# Reading a minibinder's interface with a Dietzia TetR/AcrR regulator

## The starting design

The starting design is a helical minibinder of 65 residues, set against a largely helical surface of a TetR/AcrR family transcriptional regulator from an unclassified Dietzia. Every structure and binding outcome here is predicted rather than measured.

Target sequence: MTSPSAPPTWFPDVPPPGSRRAEIALVAAEEFTRRGYHATRVEHIAHRLALTPGALYRHVPGKYAMFRDAVATLVAELDTATSGLDDLNDLVASVTRATLTHRSRAALYRWQIRYLTPQDRAAVVAADVRIRQRFAEAIRGDDAASSPGAGAGAGA

Starting binder: MKTEKELIETIIEVVTVSQGMSPEEVREGIKKRGKRAYVKYIIEELEKNPGDSYFFAMILEAILN

This is the structural model for those sequences.
Amino acid sequence: MTSPSAPPTWFPDVPPPGSRRAEIALVAAEEFTRRGYHATRVEHIAHRLALTPGALYRHVPGKYAMFRDAVATLVAELDTATSGLDDLNDLVASVTRATLTHRSRAALYRWQIRYLTPQDRAAVVAADVRIRQRFAEAIRGDDAASSPGAGAGAGA
Amino acid sequence: MKTEKELIETIIEVVTVSQGMSPEEVREGIKKRGKRAYVKYIIEELEKNPGDSYFFAMILEAILN
Repeated sequence: MTSPSAPPTWFPDVPPPGSRRAEIALVAAEEFTRRGYHATRVEHIAHRLALTPGALYRHVPGKYAMFRDAVATLVAELDTATSGLDDLNDLVASVTRATLTHRSRAALYRWQIRYLTPQDRAAVVAADVRIRQRFAEAIRGDDAASSPGAGAGAGA
Repeated sequence: MKTEKELIETIIEVVTVSQGMSPEEVREGIKKRGKRAYVKYIIEELEKNPGDSYFFAMILEAILN
């Protein structure tokens, strides 16, 4: 009865990878992308999973939770996939692979995150900033380790 | 700091994947418009389809500085 290790710090309750919640989050993301938040019904998601709505509710407590999980899973996946990478080619390859694996999810992030609570939305935005910073650093070549004291920029 | 050549190769990779273009088509577009204008054009195209293209646009935005 040991809980899995802590989820990513940017979002307190991200479905664990490979879990049933994560599977539901992926299907939910497709339905929310197709229909929009308001037009998506739990029955649409359940049908895609070959579950009754009651069976689905045993895993995730409702439409908002499914929507939150859909957004959180995408951003956590990208945050994890880019974490610890400092080379631009590796970052590009990692983001490309994650994006292409589940192509419909990005629309949730950009256009529908306004349906998240302020707290959940802030966590998503914080992860987005972290990911953008990793790309910016890789492009600039901020390699202080290879040139201690900022070699050519010693005065900087 | 990445060289101009390294940045152009990254642009080619991202655009070929995100737009379904060949590397040759991308190189020609860069040659015709210049790197900065081409990247801005592609970002605008990616934002017309917000689905899976958001993160590709993020990479290209970072290259523009």

The binder's helix 4 supplies much of the interface, presenting Tyr54, Phe55, Phe56, Met58 and Ile59, with Glu61 forming a salt bridge to target Arg132. The preceding loop meets target Arg103, Ala107 and Trp111. Helix 1 rests against target Leu88, Val92 and Ile139, while the backbone of binder Met1 and Lys2 hydrogen-bonds to that of target Arg140 and Ile139.

Each mutant is made from the running best, initially this design, and all substitutions are in the binder.

## A57K

Ala57, in helix 4, has no steady contact with the target. Relative to the running best, A57K is predicted to make a better binder, and it is carried forward. Lys57 finds no lasting partner either, so the contacts do not explain the gain.

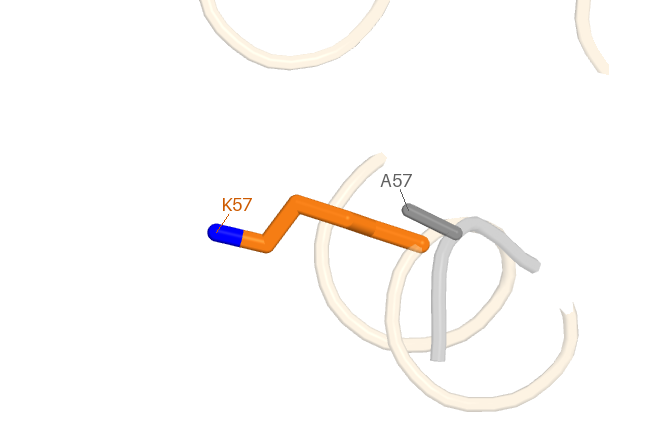
A57K, with the old side chain gray and the new one orange; target residues, blue in these close-ups, are too distant to appear. These views use one predicted model apiece and draw its polar contacts as dashes; the description keeps to bonds found in a majority of the models.

## E13Q/Q19K/N49G/D52E

In helix 1, Glu13 grazes target Val92 and Gln19 has no steady partner. In the loop, Asn49 is also free, while Asp52 forms a salt bridge with target Arg103. Swapped into the running best, these substitutions boost predicted binding, and all are kept.

Gln13 packs against target Val92, Lys19 stays free, and the longer Glu52 reaches target Thr99 while keeping the salt bridge. Binder Leu46, Glu47, Gly49 and Pro50 gain backbone hydrogen bonds to target Arg110, although some packing is lost elsewhere. Glycine's flexibility may let the loop settle around that arginine, but no single substitution can be credited.

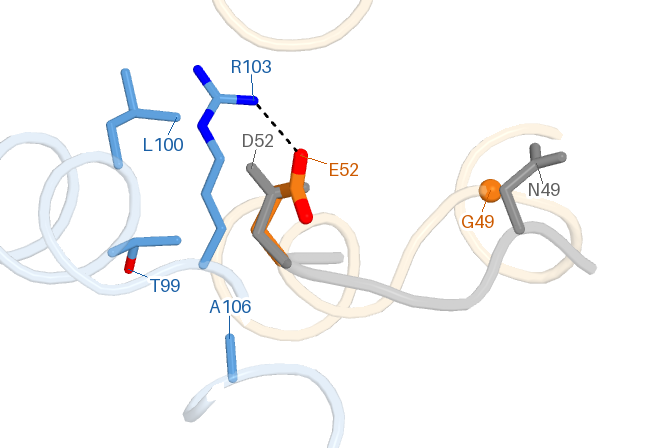
D52E and N49G, with target Thr99, Leu100, Arg103 and Ala106.

## P50W

The backbone of loop residue Pro50 hydrogen-bonds to target Arg110. With P50W, the binder is expected to bind far less tightly. Trp50 lies against target Trp111 and binder Glu47 gains a salt bridge to target Arg110, but that arginine loses its bonds to the binder's backbone at positions 46, 49 and 50. Proline's rigid ring probably holds the loop in a useful shape.

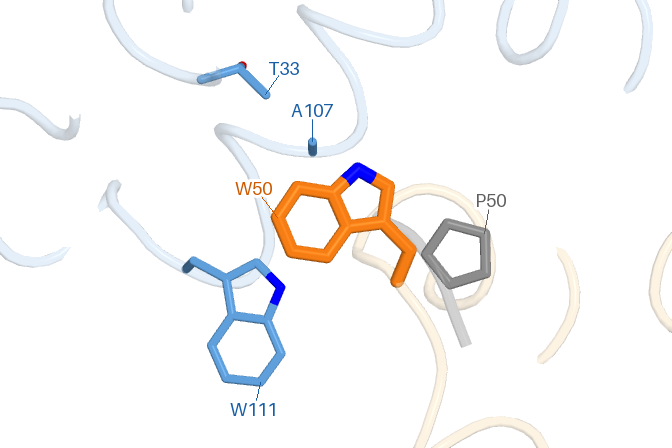
P50W, with target Thr33, Ala107 and Trp111.

## Y54D

Tyr54, in helix 4, packs against target Tyr109 and Arg110 and hydrogen-bonds to target Asp128 and Arg132. As a variant of the running best, Y54D is a weaker binder in the prediction. Asp54 forms a salt bridge with target Arg110 but gives up the other partners. A short acid apparently cannot replace a ring that combines broad packing with a distant hydroxyl.

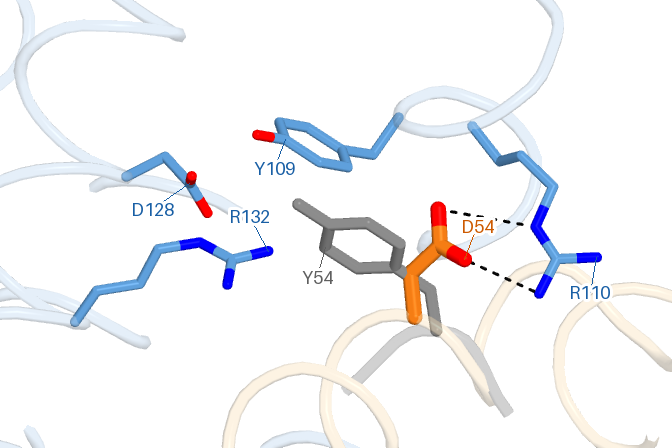
Y54D, with target Tyr109, Arg110, Asp128 and Arg132.

## A62Q

Ala62, in helix 4, only brushes target Phe135 and Ile139. Relative to the running best, A62Q gives a binder of equivalent predicted strength and is not adopted here. Gln62 reaches target Arg132 and Phe135, and nearby binder residues add packing. More contact need not mean better predicted binding.

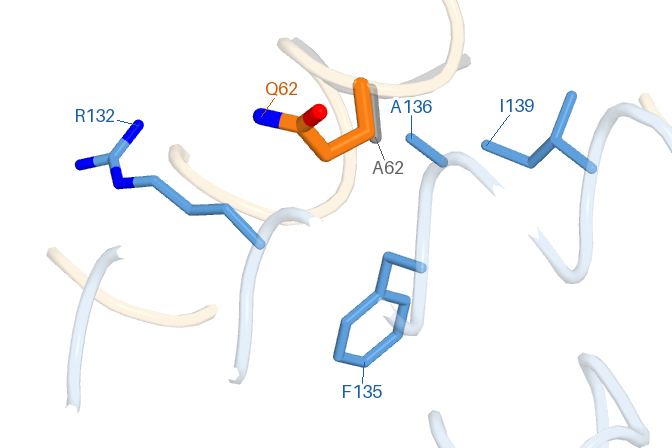
A62Q, with target Arg132, Phe135, Ala136 and Ile139.

## T10V/I12V/E52D

In helix 1, Thr10 rests on target Leu88 and Ile12 has no steady contact; loop residue Glu52 meets target Thr99 and Arg103. Swapped into the running best, this set leaves predicted binding about the same and is not kept. Val10 still touches target Leu88, and Asp52 retains the salt bridge to target Arg103. These conservative substitutions seem to preserve the relevant shape and charge.

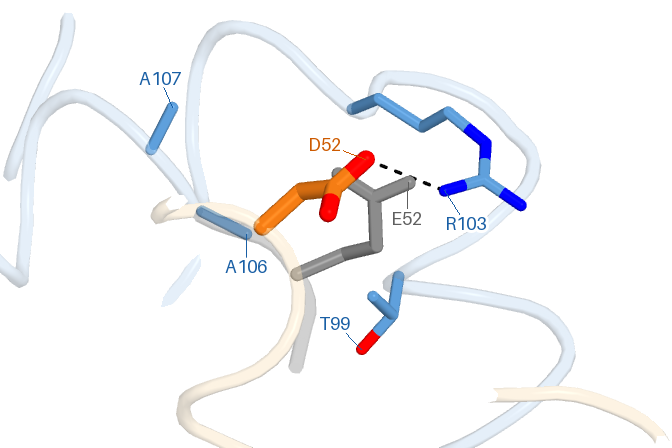
E52D, with target Thr99, Arg103, Ala106 and Ala107.

## L7I

Leu7, in helix 1, lightly touches target Leu88 and Ile139. With L7I, the binder is expected to bind less tightly. Ile7 and binder Ile63 now pack against target Ile139, but binder Met1 and Lys2 lose their backbone hydrogen bonds. Isoleucine branches closer to the backbone than leucine does, which may nudge the N-terminus out of place.

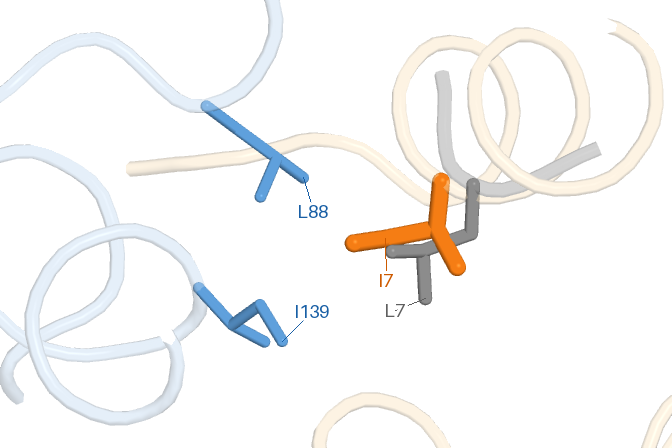
L7I, with target Leu88 and Ile139.

## K2M/E52R/S53L

Lys2 forms a salt bridge with target Asp87 and lies against target Leu88 and Ile139. In the loop before helix 4, Glu52 pairs with target Arg103 and Ser53 grazes target Arg110. This variant of the running best is predicted to be a much weaker binder.

Met2 keeps the packing, but the salt bridge and N-terminal backbone bonds disappear. Arg52 puts positive charge beside target Arg103, and Leu53 has no steady partner. Repulsion is a plausible contributor, though it cannot be separated from the other changes.

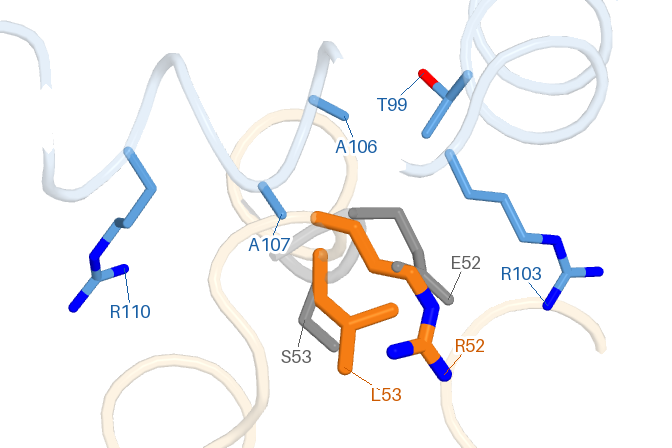
E52R and S53L, with target Thr99, Arg103, Ala107 and Arg110.

## E47V/Y54G/I59L

Glu47, in helix 3, bonds through its backbone to target Arg110. Tyr54 spans target Tyr109, Arg110, Asp128 and Arg132, and Ile59 packs against target Val92 and Phe135. Relative to the running best, these substitutions make a far poorer binder in the prediction. The mutant cannot be placed reliably, so its contacts are unknown. Glycine removes the ring and tends to destabilize helices, making Y54G a reasonable but unproven suspect.

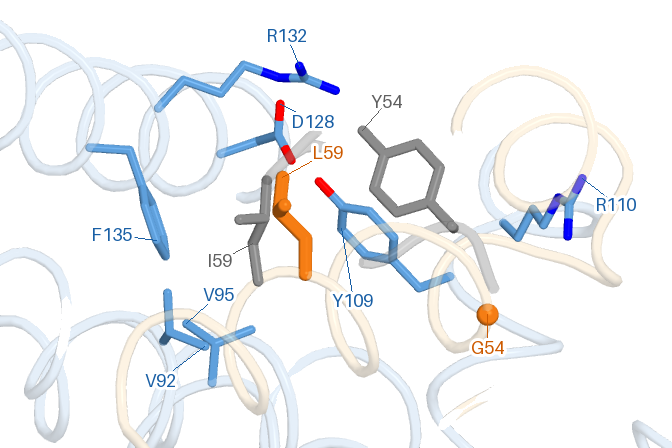
Y54G and I59L laid onto the earlier design's pose, with target Val92, Tyr109, Arg110, Asp128, Arg132 and Phe135.

## I12V/S53D/A62Q

Ile12 has no steady target contact, Ser53 skims target Arg110, and Ala62 brushes target Phe135 and Ile139. Swapped into the running best, the combination boosts predicted binding and is carried forward.

Val12 remains free, Asp53 forms a salt bridge with target Arg103, and Gln62 packs against target Arg132 and Phe135. Binder Pro50 switches its backbone bond from target Arg110 to Trp111. Since A62Q was neutral alone and I12V belonged to a neutral set, the new salt bridge is an appealing explanation, but the substitutions could also be acting together.

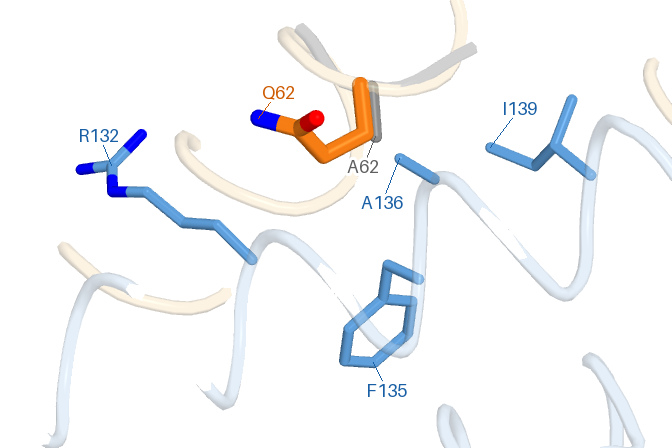
A62Q beside target Arg132, Phe135, Ala136 and Ile139.

## E47Q/E52K/F55M/E61K

Glu47 now only grazes target Arg110, Glu52 leans on target Arg103, and Glu61 pairs with target Arg132. Phe55 sits in a hydrophobic pocket formed by target Leu74, Val75, Leu78, Ala106 and Tyr109. With these substitutions, the binder is expected to bind much less tightly.

Gln47 changes little, Lys52 brings like charge near target Arg103, and Lys61 loses the salt bridge. Met55 touches only target Leu78 and Val95. Charge mismatch and poorer pocket filling may both contribute.

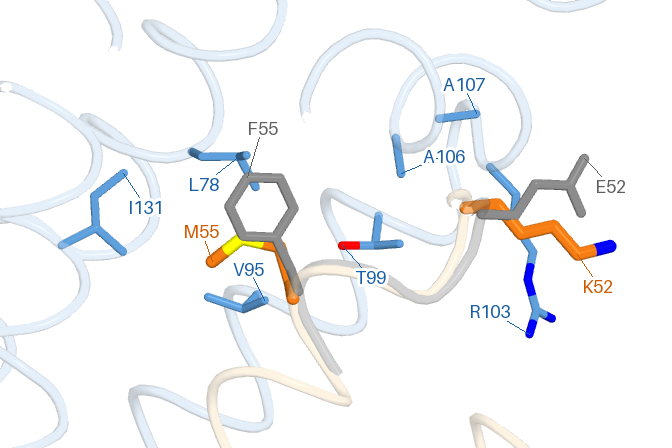
F55M and E52K, with target Leu78, Val95, Arg103 and Ala106.

## I8T/K48E/F56Q

Ile8 in helix 1 and Lys48 in helix 3 lack steady target contacts, whereas Phe56 covers target Thr96, Thr99 and Leu100. As a variant of the running best, this mutant is computed to be a weaker binder. Thr8 and Glu48 stay unengaged, and Gln56 trades the ring's packing for a hydrogen bond to target Thr99. That trade probably costs something, although effects of the other substitutions on the fold cannot be excluded.

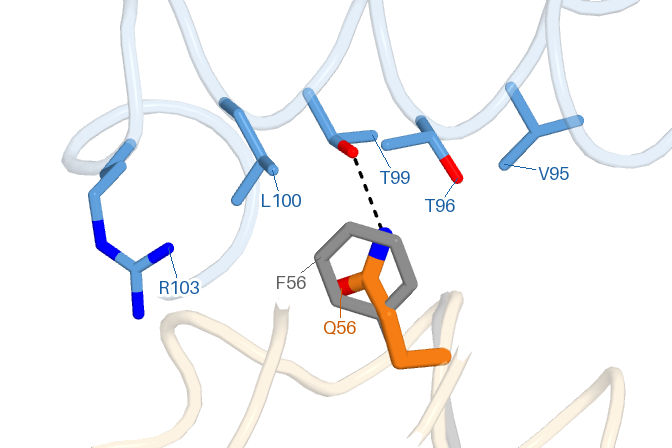
F56Q, with target Val95, Thr96, Thr99 and Leu100.

## G51F/Y54L/F55H

Loop residue Gly51 shares a backbone hydrogen bond with target Ala107, Tyr54 bonds to target Asp128 and Arg132, and Phe55 fills its pocket. Relative to the running best, the set is predicted to make a far poorer binder.

Phe51 touches target Val75 and Ile113, and its backbone bond moves to target Leu108. Leu54 retains only target Arg110, while His55 meets target Leu78 and Ile131 and bonds to target Asp128. The segment appears to rearrange, with new contacts that fail to make up for the old.

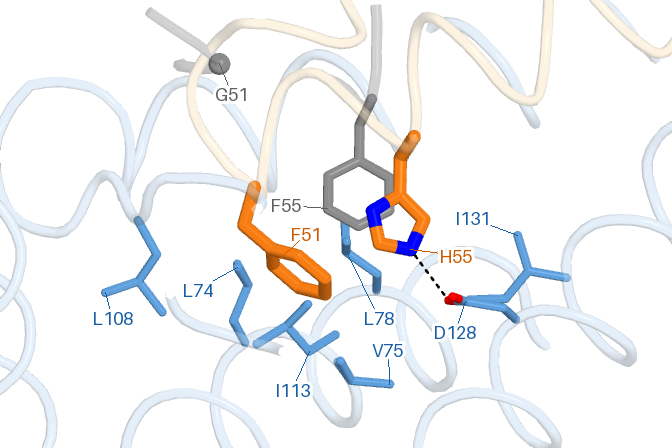
F55H and G51F, with target Val75, Leu78, Leu108, Ile113, Asp128 and Ile131.

## K2I/E52D/F56V

Lys2 lies against target Leu88 and Ile139, Glu52 against target Arg103, and Phe56 against target Thr96, Thr99 and Leu100. Swapped into the running best, these substitutions severely impair predicted binding.

Ile2 keeps its backbone bond to target Ile139 but no longer packs there, and Val56 falls short of target Leu100. Asp52 takes over the salt bridge to target Arg103 from binder Asp53, and binder Tyr54 loses its bond to target Asp128. Several losses probably add up.

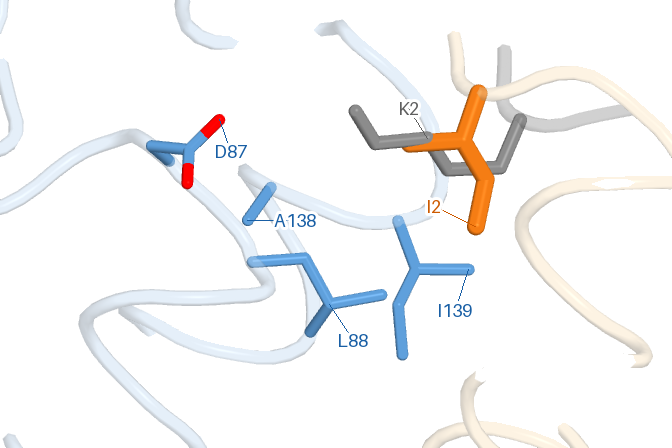
K2I, with target Asp87, Leu88, Ala138 and Ile139.

## F56Y

Phe56 lays its ring across target Thr96, Thr99 and Leu100. With F56Y, the binder is expected to bind less tightly. Tyr56 keeps target Thr96 and hydrogen-bonds to target Thr99, but both it and binder Val17 lose target Leu100. Despite contacts gained elsewhere, this isolated substitution suggests that the patch prefers nonpolar packing to an added hydrogen bond.

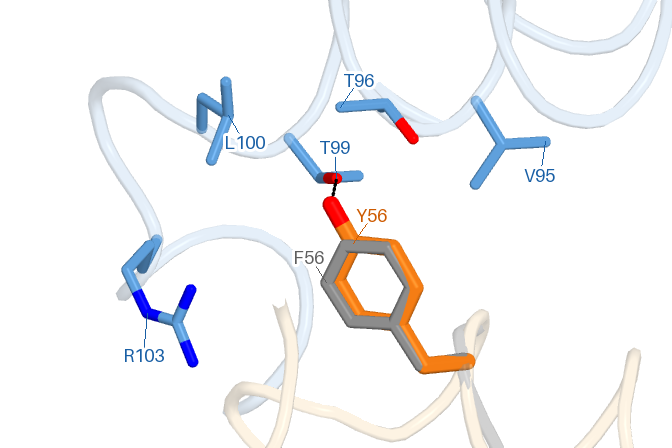
F56Y, with target Val95, Thr96, Thr99 and Leu100.

## F55N/F56I/Q62R

Along helix 4, Phe55 occupies the pocket around target Leu78, Phe56 reaches target Leu100, and Gln62 meets target Arg132 and Phe135. This variant of the running best is modelled as a much weaker binder. No dependable placement emerges, so there are no new contacts to read. Removing both rings may cost hydrophobic packing, and Arg62 could repel target Arg132.

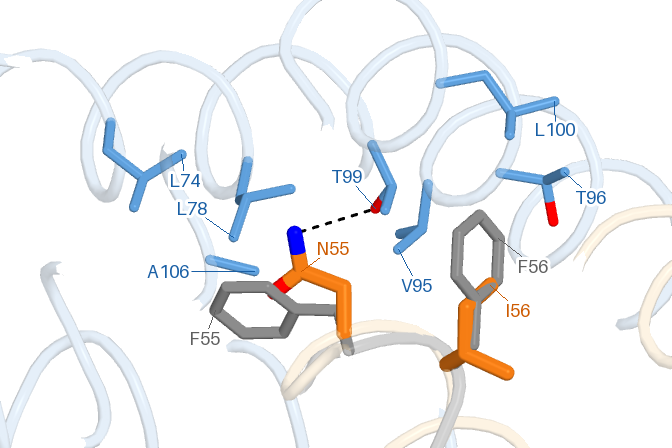
F55N and F56I, with target Leu74, Leu78, Thr96, Thr99, Leu100 and Ala106.

## M21L

Met21 sits in a loop with no steady target contact. Relative to the running best, M21L makes an equivalent binder in the prediction and is not retained. Leu21 is likewise unengaged, as might be expected of a mild substitution off the interface.

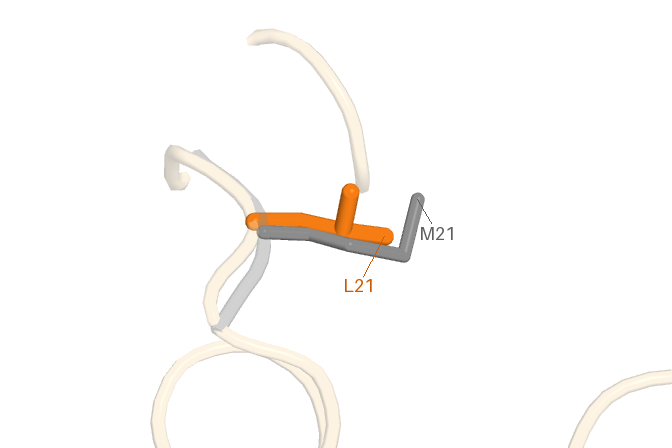
M21L, with no target residue near enough to draw.

## E47R/Y54F/F55P

Glu47 brushes target Arg110, Tyr54 bonds to target Asp128 and Arg132, and Phe55 fills the hydrophobic pocket. Swapped into the running best, this set greatly impairs predicted binding.

Arg47 has no steady partner, and Phe54, lacking the hydroxyl, keeps only target Tyr109. Pro55 touches target Thr99 and Ala106, leaving most of the pocket, and binder Pro50 and Gly51 lose their backbone bonds. Proline may distort the start of helix 4, compounding the side-chain losses.

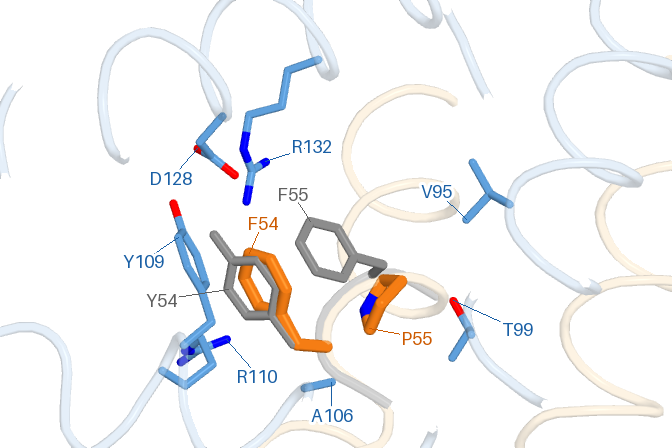
F55P and Y54F, with target Thr99, Ala106, Tyr109, Asp128 and Arg132.

## K2L/Q62H/I63D

Lys2 contacts target Leu88 and Ile139; in helix 4, Gln62 meets target Arg132 and Phe135, and Ile63 just reaches target Ile139. With these substitutions, the binder is expected to bind far less tightly. Its position is too uncertain to assign contacts. Asp63 may put charge in a nonpolar neighborhood, but its role is not isolated.

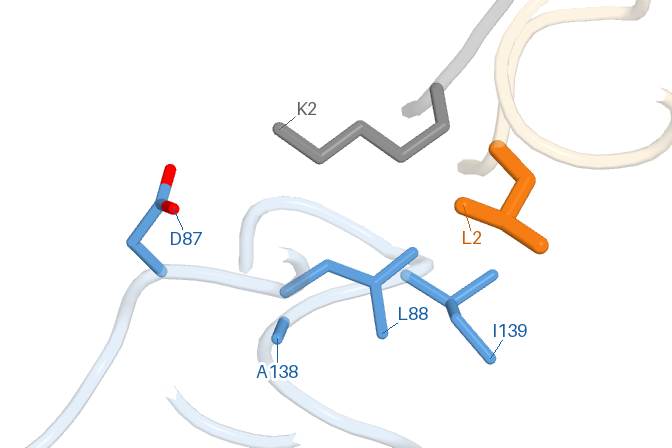
K2L laid onto the earlier design's pose, with target Asp87, Leu88, Ala138 and Ile139.

## The final design

The overall best carries I12V/E13Q/Q19K/N49G/D52E/S53D/A57K/A62Q. It is predicted to bind far better than the starting design, with a confidently modelled interface.

Final binder: MKTEKELIETIVQVVTVSKGMSPEEVREGIKKRGKRAYVKYIIEELEKGPGEDYFFKMILEQILN

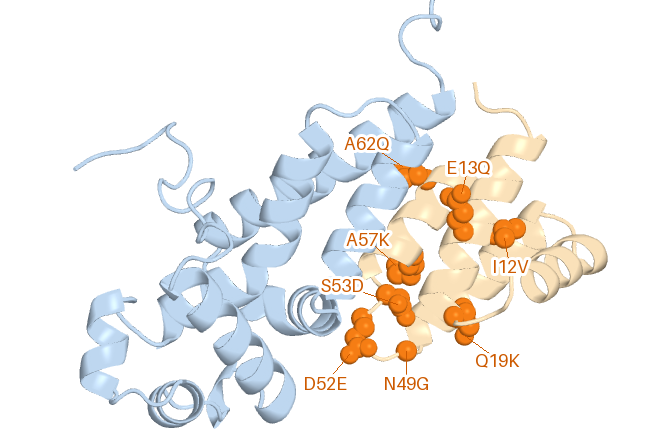
The whole final complex, with the target pale blue, the binder pale orange and side chains that differ from the start as orange spheres.

## What this target wants from a binder

The predictions favor an aromatic cluster on helix 4. Tyr54 supplies a ring for packing and a hydroxyl for target Asp128 and Arg132, Phe55 fills the pocket around target Leu78, and Phe56 covers the patch at target Leu100. Single substitutions support the choices at 54 and 56; the case for Phe55 rests on combined ones. Binder Met58 and Ile59 extend the nonpolar surface toward target Phe135.

Around this core, the predictions favor acids facing the target's arginines: binder positions 52 and 53 near target Arg103, and 61 near target Arg132. They also favor keeping the binder's loop at Pro50 and Gly51, along with Leu7 and the N-terminal backbone bonds. Lys57 is favored for reasons the contacts do not reveal.

The changes to avoid, on this computed evidence, are positive charges facing those arginines, smaller or more polar replacements in the aromatic cluster, and substitutions that gain a side-chain contact at the expense of backbone hydrogen bonds.